# Mutating an antibody against a DUF1653 protein

The target is a DUF1653 domain-containing protein from Robinsoniella: MRGLLSREIEQYGFICHCTEKDEMYYLTTGKTTTLYIIGSAEPHDEYEDEEEFYYTFFKEKRWQENAEIETYADHLDLLQMAERVHKYMANRARYVTTLKNMELRKQQKERMRYDK

The starting antibody Fv has a heavy chain (HC) and a light chain (LC), each numbered sequentially: VH: DVQLQESGPSLVKPSQTLSLTCSVTGDSSTRSYRSWIRKFPGNRLEYMGYVLNKENTYYNPSLKSRISITRDTSKNQYYLDLNSVTTEDTATYYCANRDLEYWGQGTLVTVSA VL: DIVLTQSPATLSVTPGNSVSLSCRASQSVRPFFHWYQQKSHESPRLLIKYIMVLMSGIPSRFRGRGRGTRFRLSINSVETEDFGMYFCQQSEELPYTFGGGTKLEIK

Structure prediction before any mutation:
Amino acid sequence: MRGLLSREIEQYGFICHCTEKDEMYYLTTGKTTTLYIIGSAEPHDEYEDEEEFYYTFFKEKRWQENAEIETYADHLDLLQMAERVHKYMANRARYVTTLKNMELRKQQKERMRYDK
Amino acid sequence: DVQLQESGPSLVKPSQTLSLTCSVTGDSSTRSYRSWIRKFPGNRLEYMGYVLNKENTYYNPSLKSRISITRDTSKNQYYLDLNSVTTEDTATYYCANRDLEYWGQGTLVTVSA
Amino acid sequence: DIVLTQSPATLSVTPGNSVSLSCRASQSVRPFFHWYQQKSHESPRLLIKYIMVLMSGIPSRFRGRGRGTRFRLSINSVETEDFGMYFCQQSEELPYTFGGGTKLEIK
């Protein structure tokens, strides 16, 4: 089932586990790293017509049986969260390109050593 | 797979020190936190604290003057010492990882005269 | 310390019916809120981390929801293996604290 945020972020490969009232998205970006976006209305035992829906965006990085959590955003509405995810993904794409360039230079340097 | 197993005496007299061992298999990581948790009769759970090393430990303030959590890296074992116990310390004691994602089987310790 | 208050203390249910368990925190703990199951003679088992993230191997009939200070665990179409104790837990700050538990028992 697609959530309210799905249209904005599905291009990035997030998997949606979503219902009418609850949205959870995740994206595995490496062997040890998972991005989470959780969105839920506050459950109300007393006031069922007063729902506020907010998102939290965070990363879980698992190291040596432990999880390290980095929170990127909390208490954002739909539009704010979409913008925050787009910004994150743009920065991540730039970072990945940088790492690829560094690895290619290492490989080129090693070839030049052996071609001598 | 990491496996945790608690061991130690099942009966301790009041005023003595309760001493338990958590033995770890399936992981030899040097940056492994170990937590101790206890469950009282009546289903109340209490987080006791954790250890990574001598400089990185945490003790629940409710137990601070009585608790010590240590490790022996060469044996891959973690130890809980709780001093001056009373019958109120009767509980099932568990070791777990820092984030309480996996737990040992637990060991019941009864404090009785 | 952050106090977690679970309700009800006991739920009696016929298998096949659905239930919902509540937990309220004395202050905000989002997203550092988790649910555990403990069956008779077993250790606690992490069911749901970060409010709604199901752990591997946990059936999809379990669902977590909530934010801030109010949280619920839902079990759709309870099965016989689901009976036991359920605890909420916060990891926002030390000491980590647990709710008093909800016993889910056969009606």

All structures and binding effects here are computed rather than measured, and they could be mistaken.

1. True or false: HC E101K with LC R30W changes binding very little. False; predicted binding deteriorates sharply. In the parent sequence, HC E101 forms a salt bridge with target R62, while LC R30 bridges to target D74 and hydrogen-bonds to T56. The mutant has no reliable docked structure. Lysine would face a like charge and tryptophan cannot form a salt bridge, so either could be responsible.

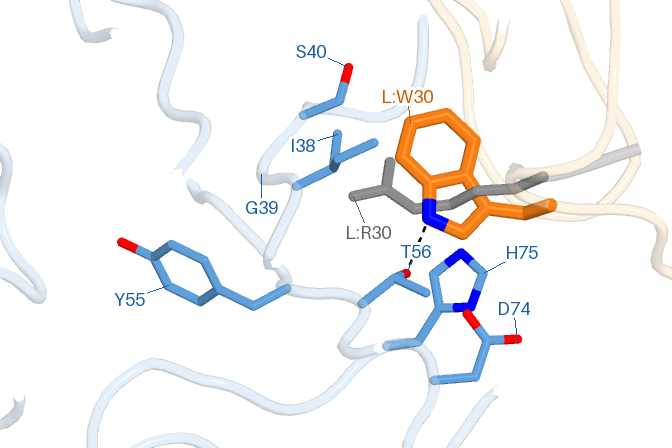
LC R30W near target T56 and D74, with the old side chain gray, the new one orange and target residues blue. Only one of the repeated predictions is pictured each time, with dashes for its possible hydrogen bonds; the text goes by what most predictions agree on, which may be fewer bonds.

2. Does HC R98K/Y102R bind more tightly or more loosely than the parent sequence? Neither; it is predicted to bind about as well. K98 loses arginine's hydrogen bond to the target's A67 backbone. R102 turns a glancing contact with target E65 into a salt bridge, but HC R34 loses its own bridge to that glutamate. Gains and losses appear to cancel, and the parent sequence stays.

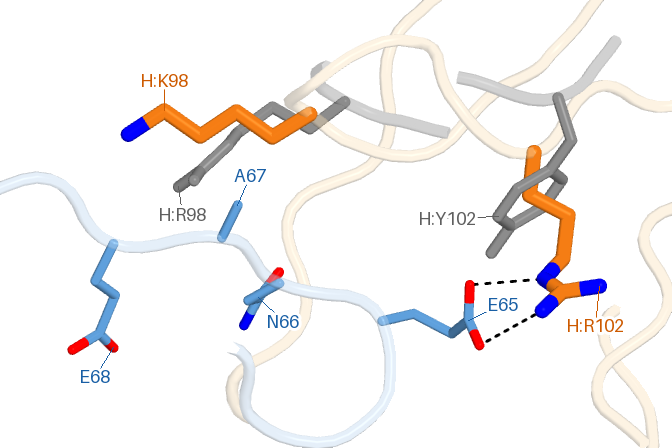
HC R98K/Y102R beside target E65, N66, A67 and E68.

3. Does HC R31N with LC R30I/M52W weaken the interaction? Yes, severely in the prediction. HC R31 had a backbone hydrogen bond to target N66, and LC M52 lay against target M24 and I38. No trustworthy complex emerges. Tryptophan may be too bulky for the flexible methionine's spot, and LC position 30 again loses its charge, but the effects cannot be separated.

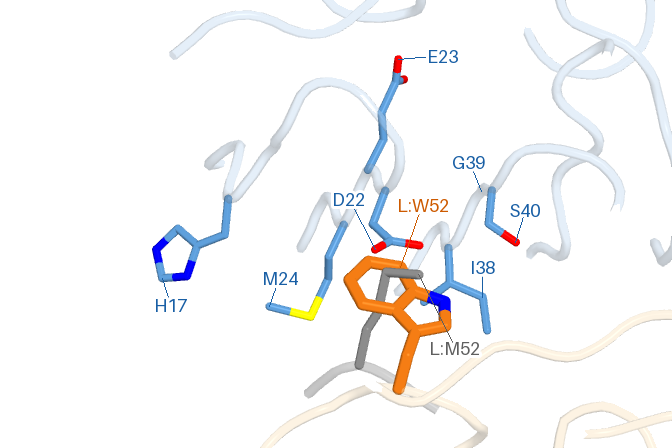
LC M52W among target D22, M24 and I38.

4. What does HC D27P/N97L with LC I51V do to the strength of the complex? It is predicted to weaken it greatly, leaving the binding mode uncertain. Removing HC D27 should relieve repulsion from target E65, but proline constrains the loop. Leucine cannot make the side-chain hydrogen bonds open to HC N97, which bonded to the target's E65 backbone. Valine also offers less reach than LC I51 toward target I38.

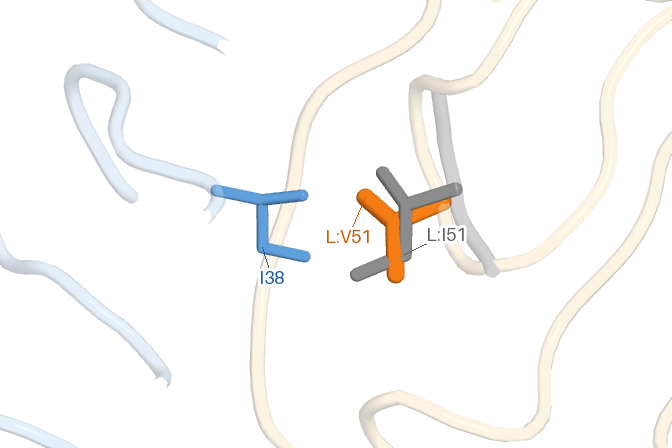
LC I51V next to target I38.

5. Should HC R31Q with LC R30L/Y50I go into the affinity-maturation round? No; it is predicted to undermine binding badly, with no dependable placement on the target. LC Y50 rested against target F58, E60 and I69 and hydrogen-bonded to E60. Isoleucine has neither its ring nor its hydroxyl. Still, this is another uncharged replacement for LC R30, so the tyrosine may not be the cause.

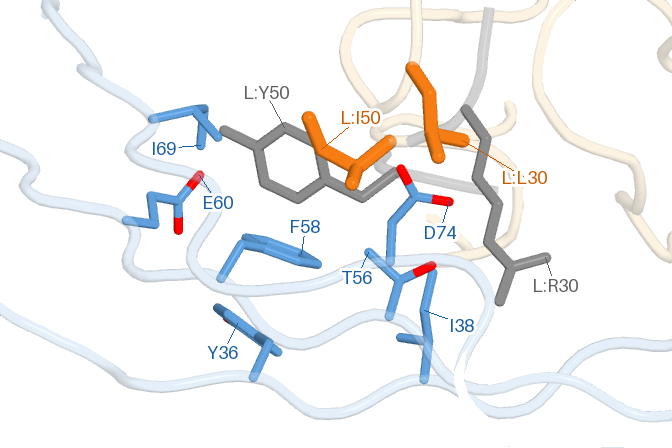
LC Y50I/R30L with target T56, F58, E60, I69 and D74.

6. True or false: HC Y33A/Y102F with LC Y50A changes binding very little. True, as modelled, and the parent sequence stays. LC A50 keeps only the contact with target F58, and HC A33 gives up a marginal brush with target E65 and N66. Meanwhile, HC F102 and S32 settle against target E65, and S32 hydrogen-bonds to N66. These gains may offset the losses; at least in this combination, LC Y50 is dispensable.

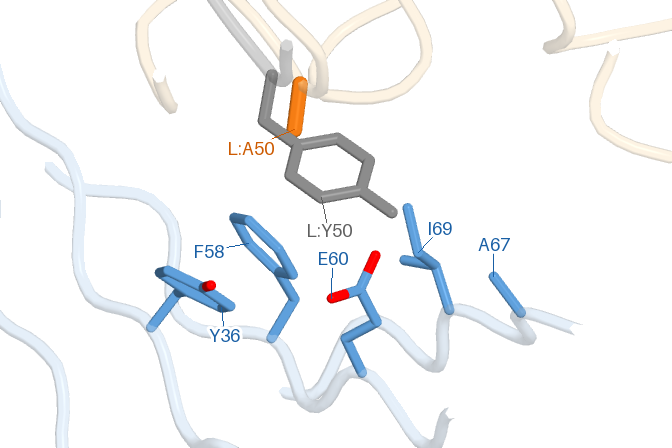
LC Y50A facing target Y36, F58, E60 and I69.

7. Would HC Y102F with LC Y50V/V53T bind more tightly or more loosely? Far more loosely, by prediction, and no convincing complex forms. HC Y102F was tolerated in step 6, which points toward the LC mutations. Threonine puts a hydroxyl where LC V53 made a nonpolar contact with target Y36. Position 50 might also accept alanine more readily than the beta-branched valine or isoleucine.

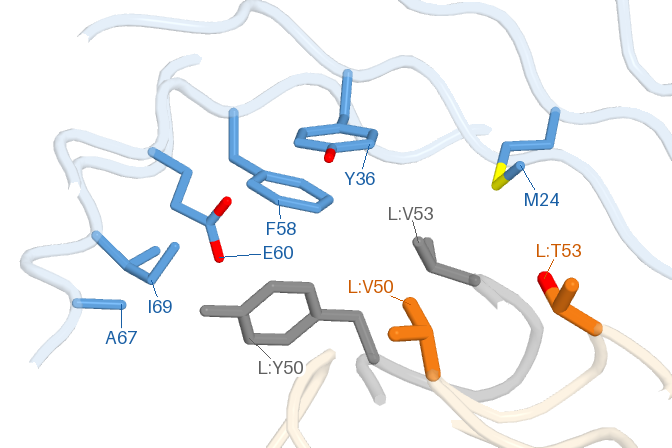
LC Y50V/V53T near target M24, Y36, F58 and E60.

8. Does HC S32A with LC E92N weaken the interaction? No, the predicted interaction tightens a great deal, and this becomes the parent sequence. HC S32 only grazed target E65 and N66, whereas alanine sits against E65, perhaps suiting the nonpolar stem of its side chain. LC position 92 has no lasting target contact before or after, though dropping a negative charge could help near an acidic surface. The contacts hardly explain so large a gain.

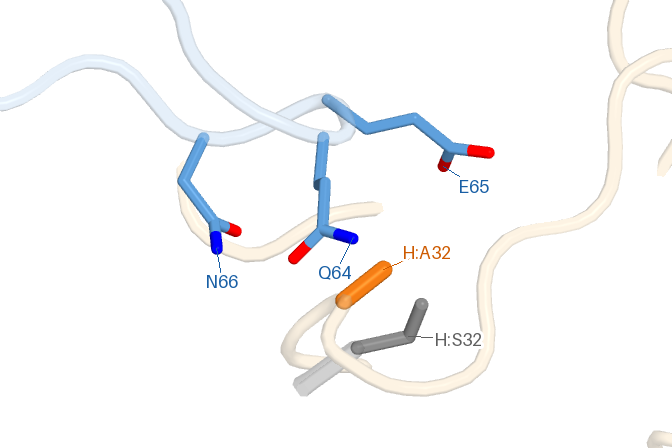
HC S32A beside target Q64, E65 and N66.

9. What does HC R98K/D99W do to the strength of the complex? It weakens it in the model. W99 keeps aspartate's hydrogen bond to the target's A67 backbone and extends to target I69. However, K98 loses its bond to A67, as in step 2, and HC R31 and Y33 lose their packing with target Q64 and N66. The added bulk seems not to repay those losses.

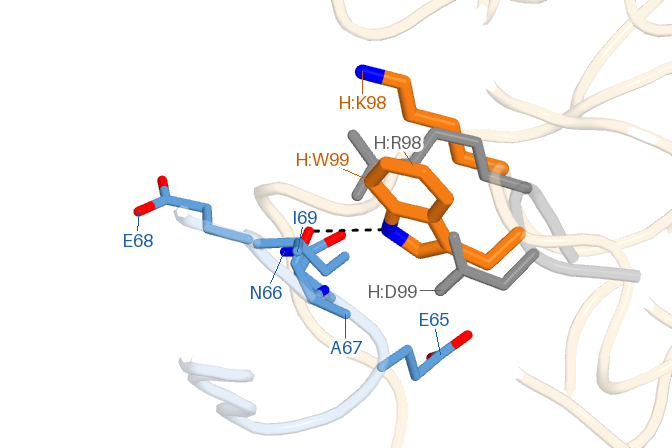
HC D99W/R98K along target E65 through I69.

10. Should HC S29N/A32S/D99Q go into the maturation round? No; it is expected to undermine binding. N29 loses serine's faint contact with target Q64 and E65. The restored S32 hydrogen-bonds to target E65, and Q99 holds the A67 backbone while reaching N66. Yet HC R98 lets go of target A67, and HC R31 and Y33 lose packing again. The result fits a preference for alanine at 32 without proving it.

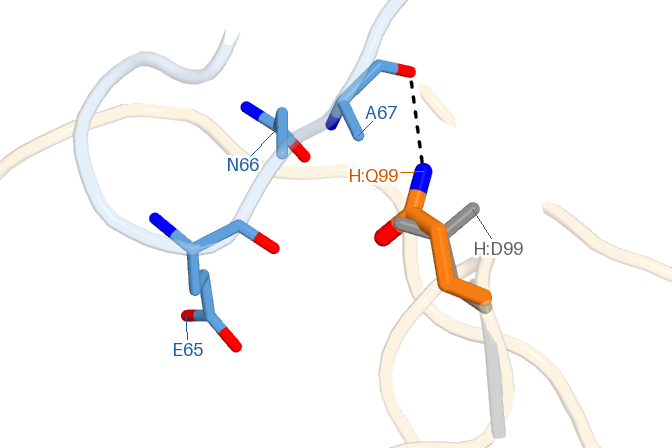
HC D99Q next to target E65, N66 and A67.

11. True or false: LC F32I/K49S/I51L changes binding very little. False; computed binding deteriorates drastically, and the antibody cannot be placed reliably. LC F32 lay against target I69, and LC K49 formed a salt bridge with target E60, although close to the like-charged R62. Losing the ring and the bridge while reshaping position 51 may disturb too much of the LC face at once.

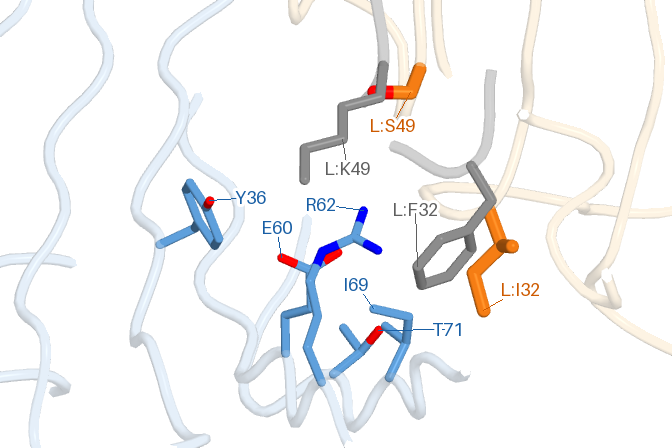
LC K49S/F32I with target Y36, E60, R62 and I69.

12. Does HC R31Y/L52K with LC R30K bind more tightly or more loosely? More tightly in the prediction, making it the new parent sequence. HC Y31 loses arginine's contact with target W63 but keeps the packing with Q64 and the backbone bond to N66. HC position 52 has no steady partner either way. LC R30 by now only skims target D74, as does lysine, which preserves the charge. Elsewhere, LC F32 reaches target F58 and LC R63 hydrogen-bonds to T19, so the benefit may be indirect.

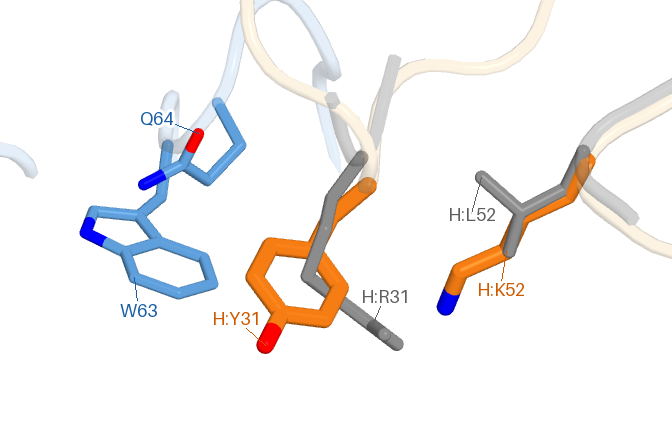
HC R31Y/L52K, with target W63 and Q64.

13. Does HC T30A/D99E with LC L94E weaken the interaction? No, the modelled interaction tightens, and these mutations join the parent sequence. Neither HC position 30 nor LC position 94 holds the target before or after. HC E99 keeps aspartate's packing and hydrogen bond with target A67, while neighboring HC R98 gains a salt bridge to target E68. The longer acid may help position that arginine, though no variant tests it alone.

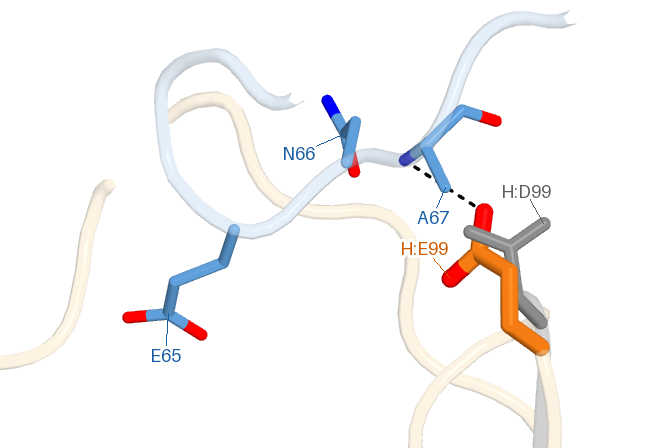
HC D99E beside target E65, N66 and A67.

14. What does HC Y31N with LC K49F do to the strength of the complex? Nothing notable is predicted, so the parent sequence stays. HC N31 keeps the backbone bond to target N66 and the contact with Q64, adding a hydrogen bond to the latter. LC F49 gives up the bridge to target E60 and only brushes Y36, but it also ends the repulsion from R62, which may compensate.

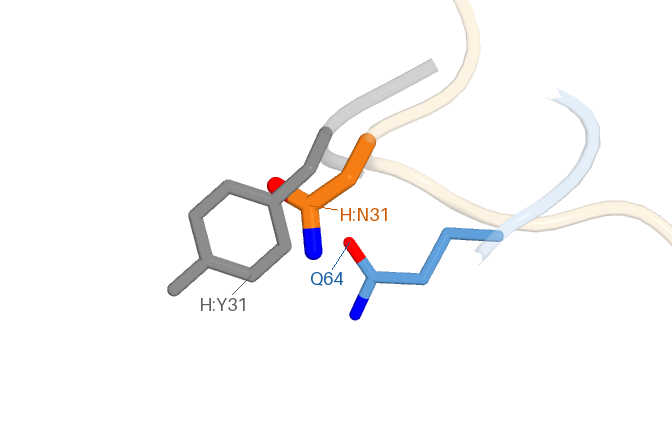
HC Y31N next to target Q64.

15. Should HC E101L with LC K49A go into the maturation round? No; predicted binding suffers heavily. The parent's HC E101 pairs with target R62 and LC K49 with target E60, each also lying near the other's like-charged partner. Leucine barely reaches R62 and alanine holds nothing, so both bridges disappear. Since step 14 tolerated losing K49, the loss of E101, or of both together, is the likelier cause.

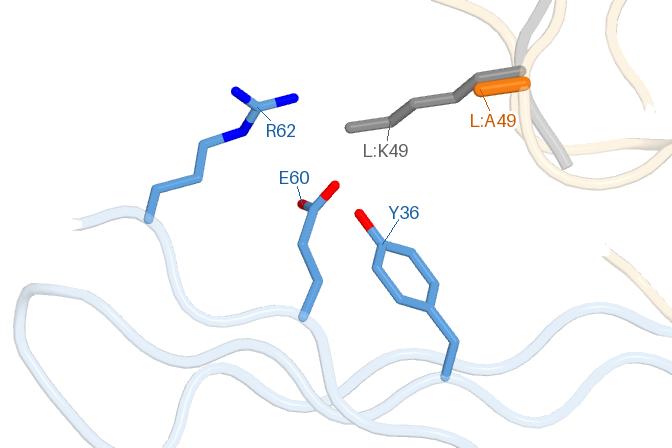
LC K49A near target Y36, E60 and R62.

The best design comes from step 13 and is predicted to bind far better than the start. It carries HC T30A/R31Y/S32A/L52K/D99E and LC R30K/E92N/L94E: VH: DVQLQESGPSLVKPSQTLSLTCSVTGDSSAYAYRSWIRKFPGNRLEYMGYVKNKENTYYNPSLKSRISITRDTSKNQYYLDLNSVTTEDTATYYCANRELEYWGQGTLVTVSA VL: DIVLTQSPATLSVTPGNSVSLSCRASQSVKPFFHWYQQKSHESPRLLIKYIMVLMSGIPSRFRGRGRGTRFRLSINSVETEDFGMYFCQQSNEEPYTFGGGTKLEIK

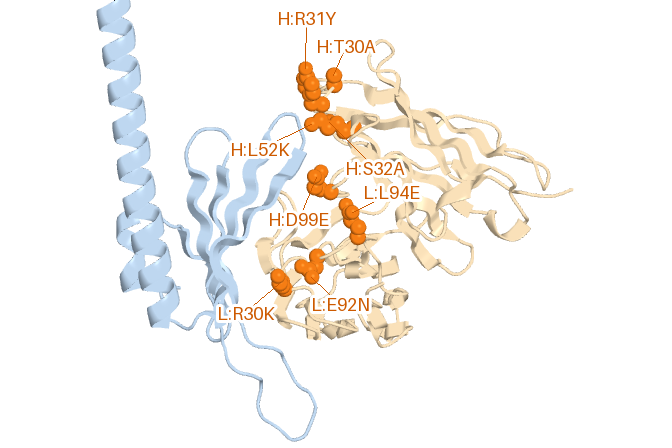
The final complex, with the target pale blue, the binder pale orange and side chains that differ from the start as orange spheres.

The predictions favor a heavy chain that grips the target's Q64 to E68 stretch. That means a small alanine at HC 32, arginines at HC 34 and 98 for target E65 and E68, and glutamate at HC 99 beside A67. HC 31 bonds through its backbone and accepts varied side chains. An acid at HC 101 pairs with target R62, and both variants lacking it fare badly.

On the light chain, the models favor nonpolar or aromatic side chains at LC 31, 32, 50, 52 and 53, covering target M24, Y36, I38, F58 and I69. Framework arginines contribute too: LC R63 and R72 pair with target D22 and D45, and R67 hydrogen-bonds to S40 and T56. LC 30 seems best kept positive, although it makes little contact in the end.

The predictions argue against uncharged residues at LC 30, beta-branched ones at LC 50, lysine at HC 98, and removing both salt bridges at target E60 and R62. Every step combines mutations, so each of these preferences remains an inference.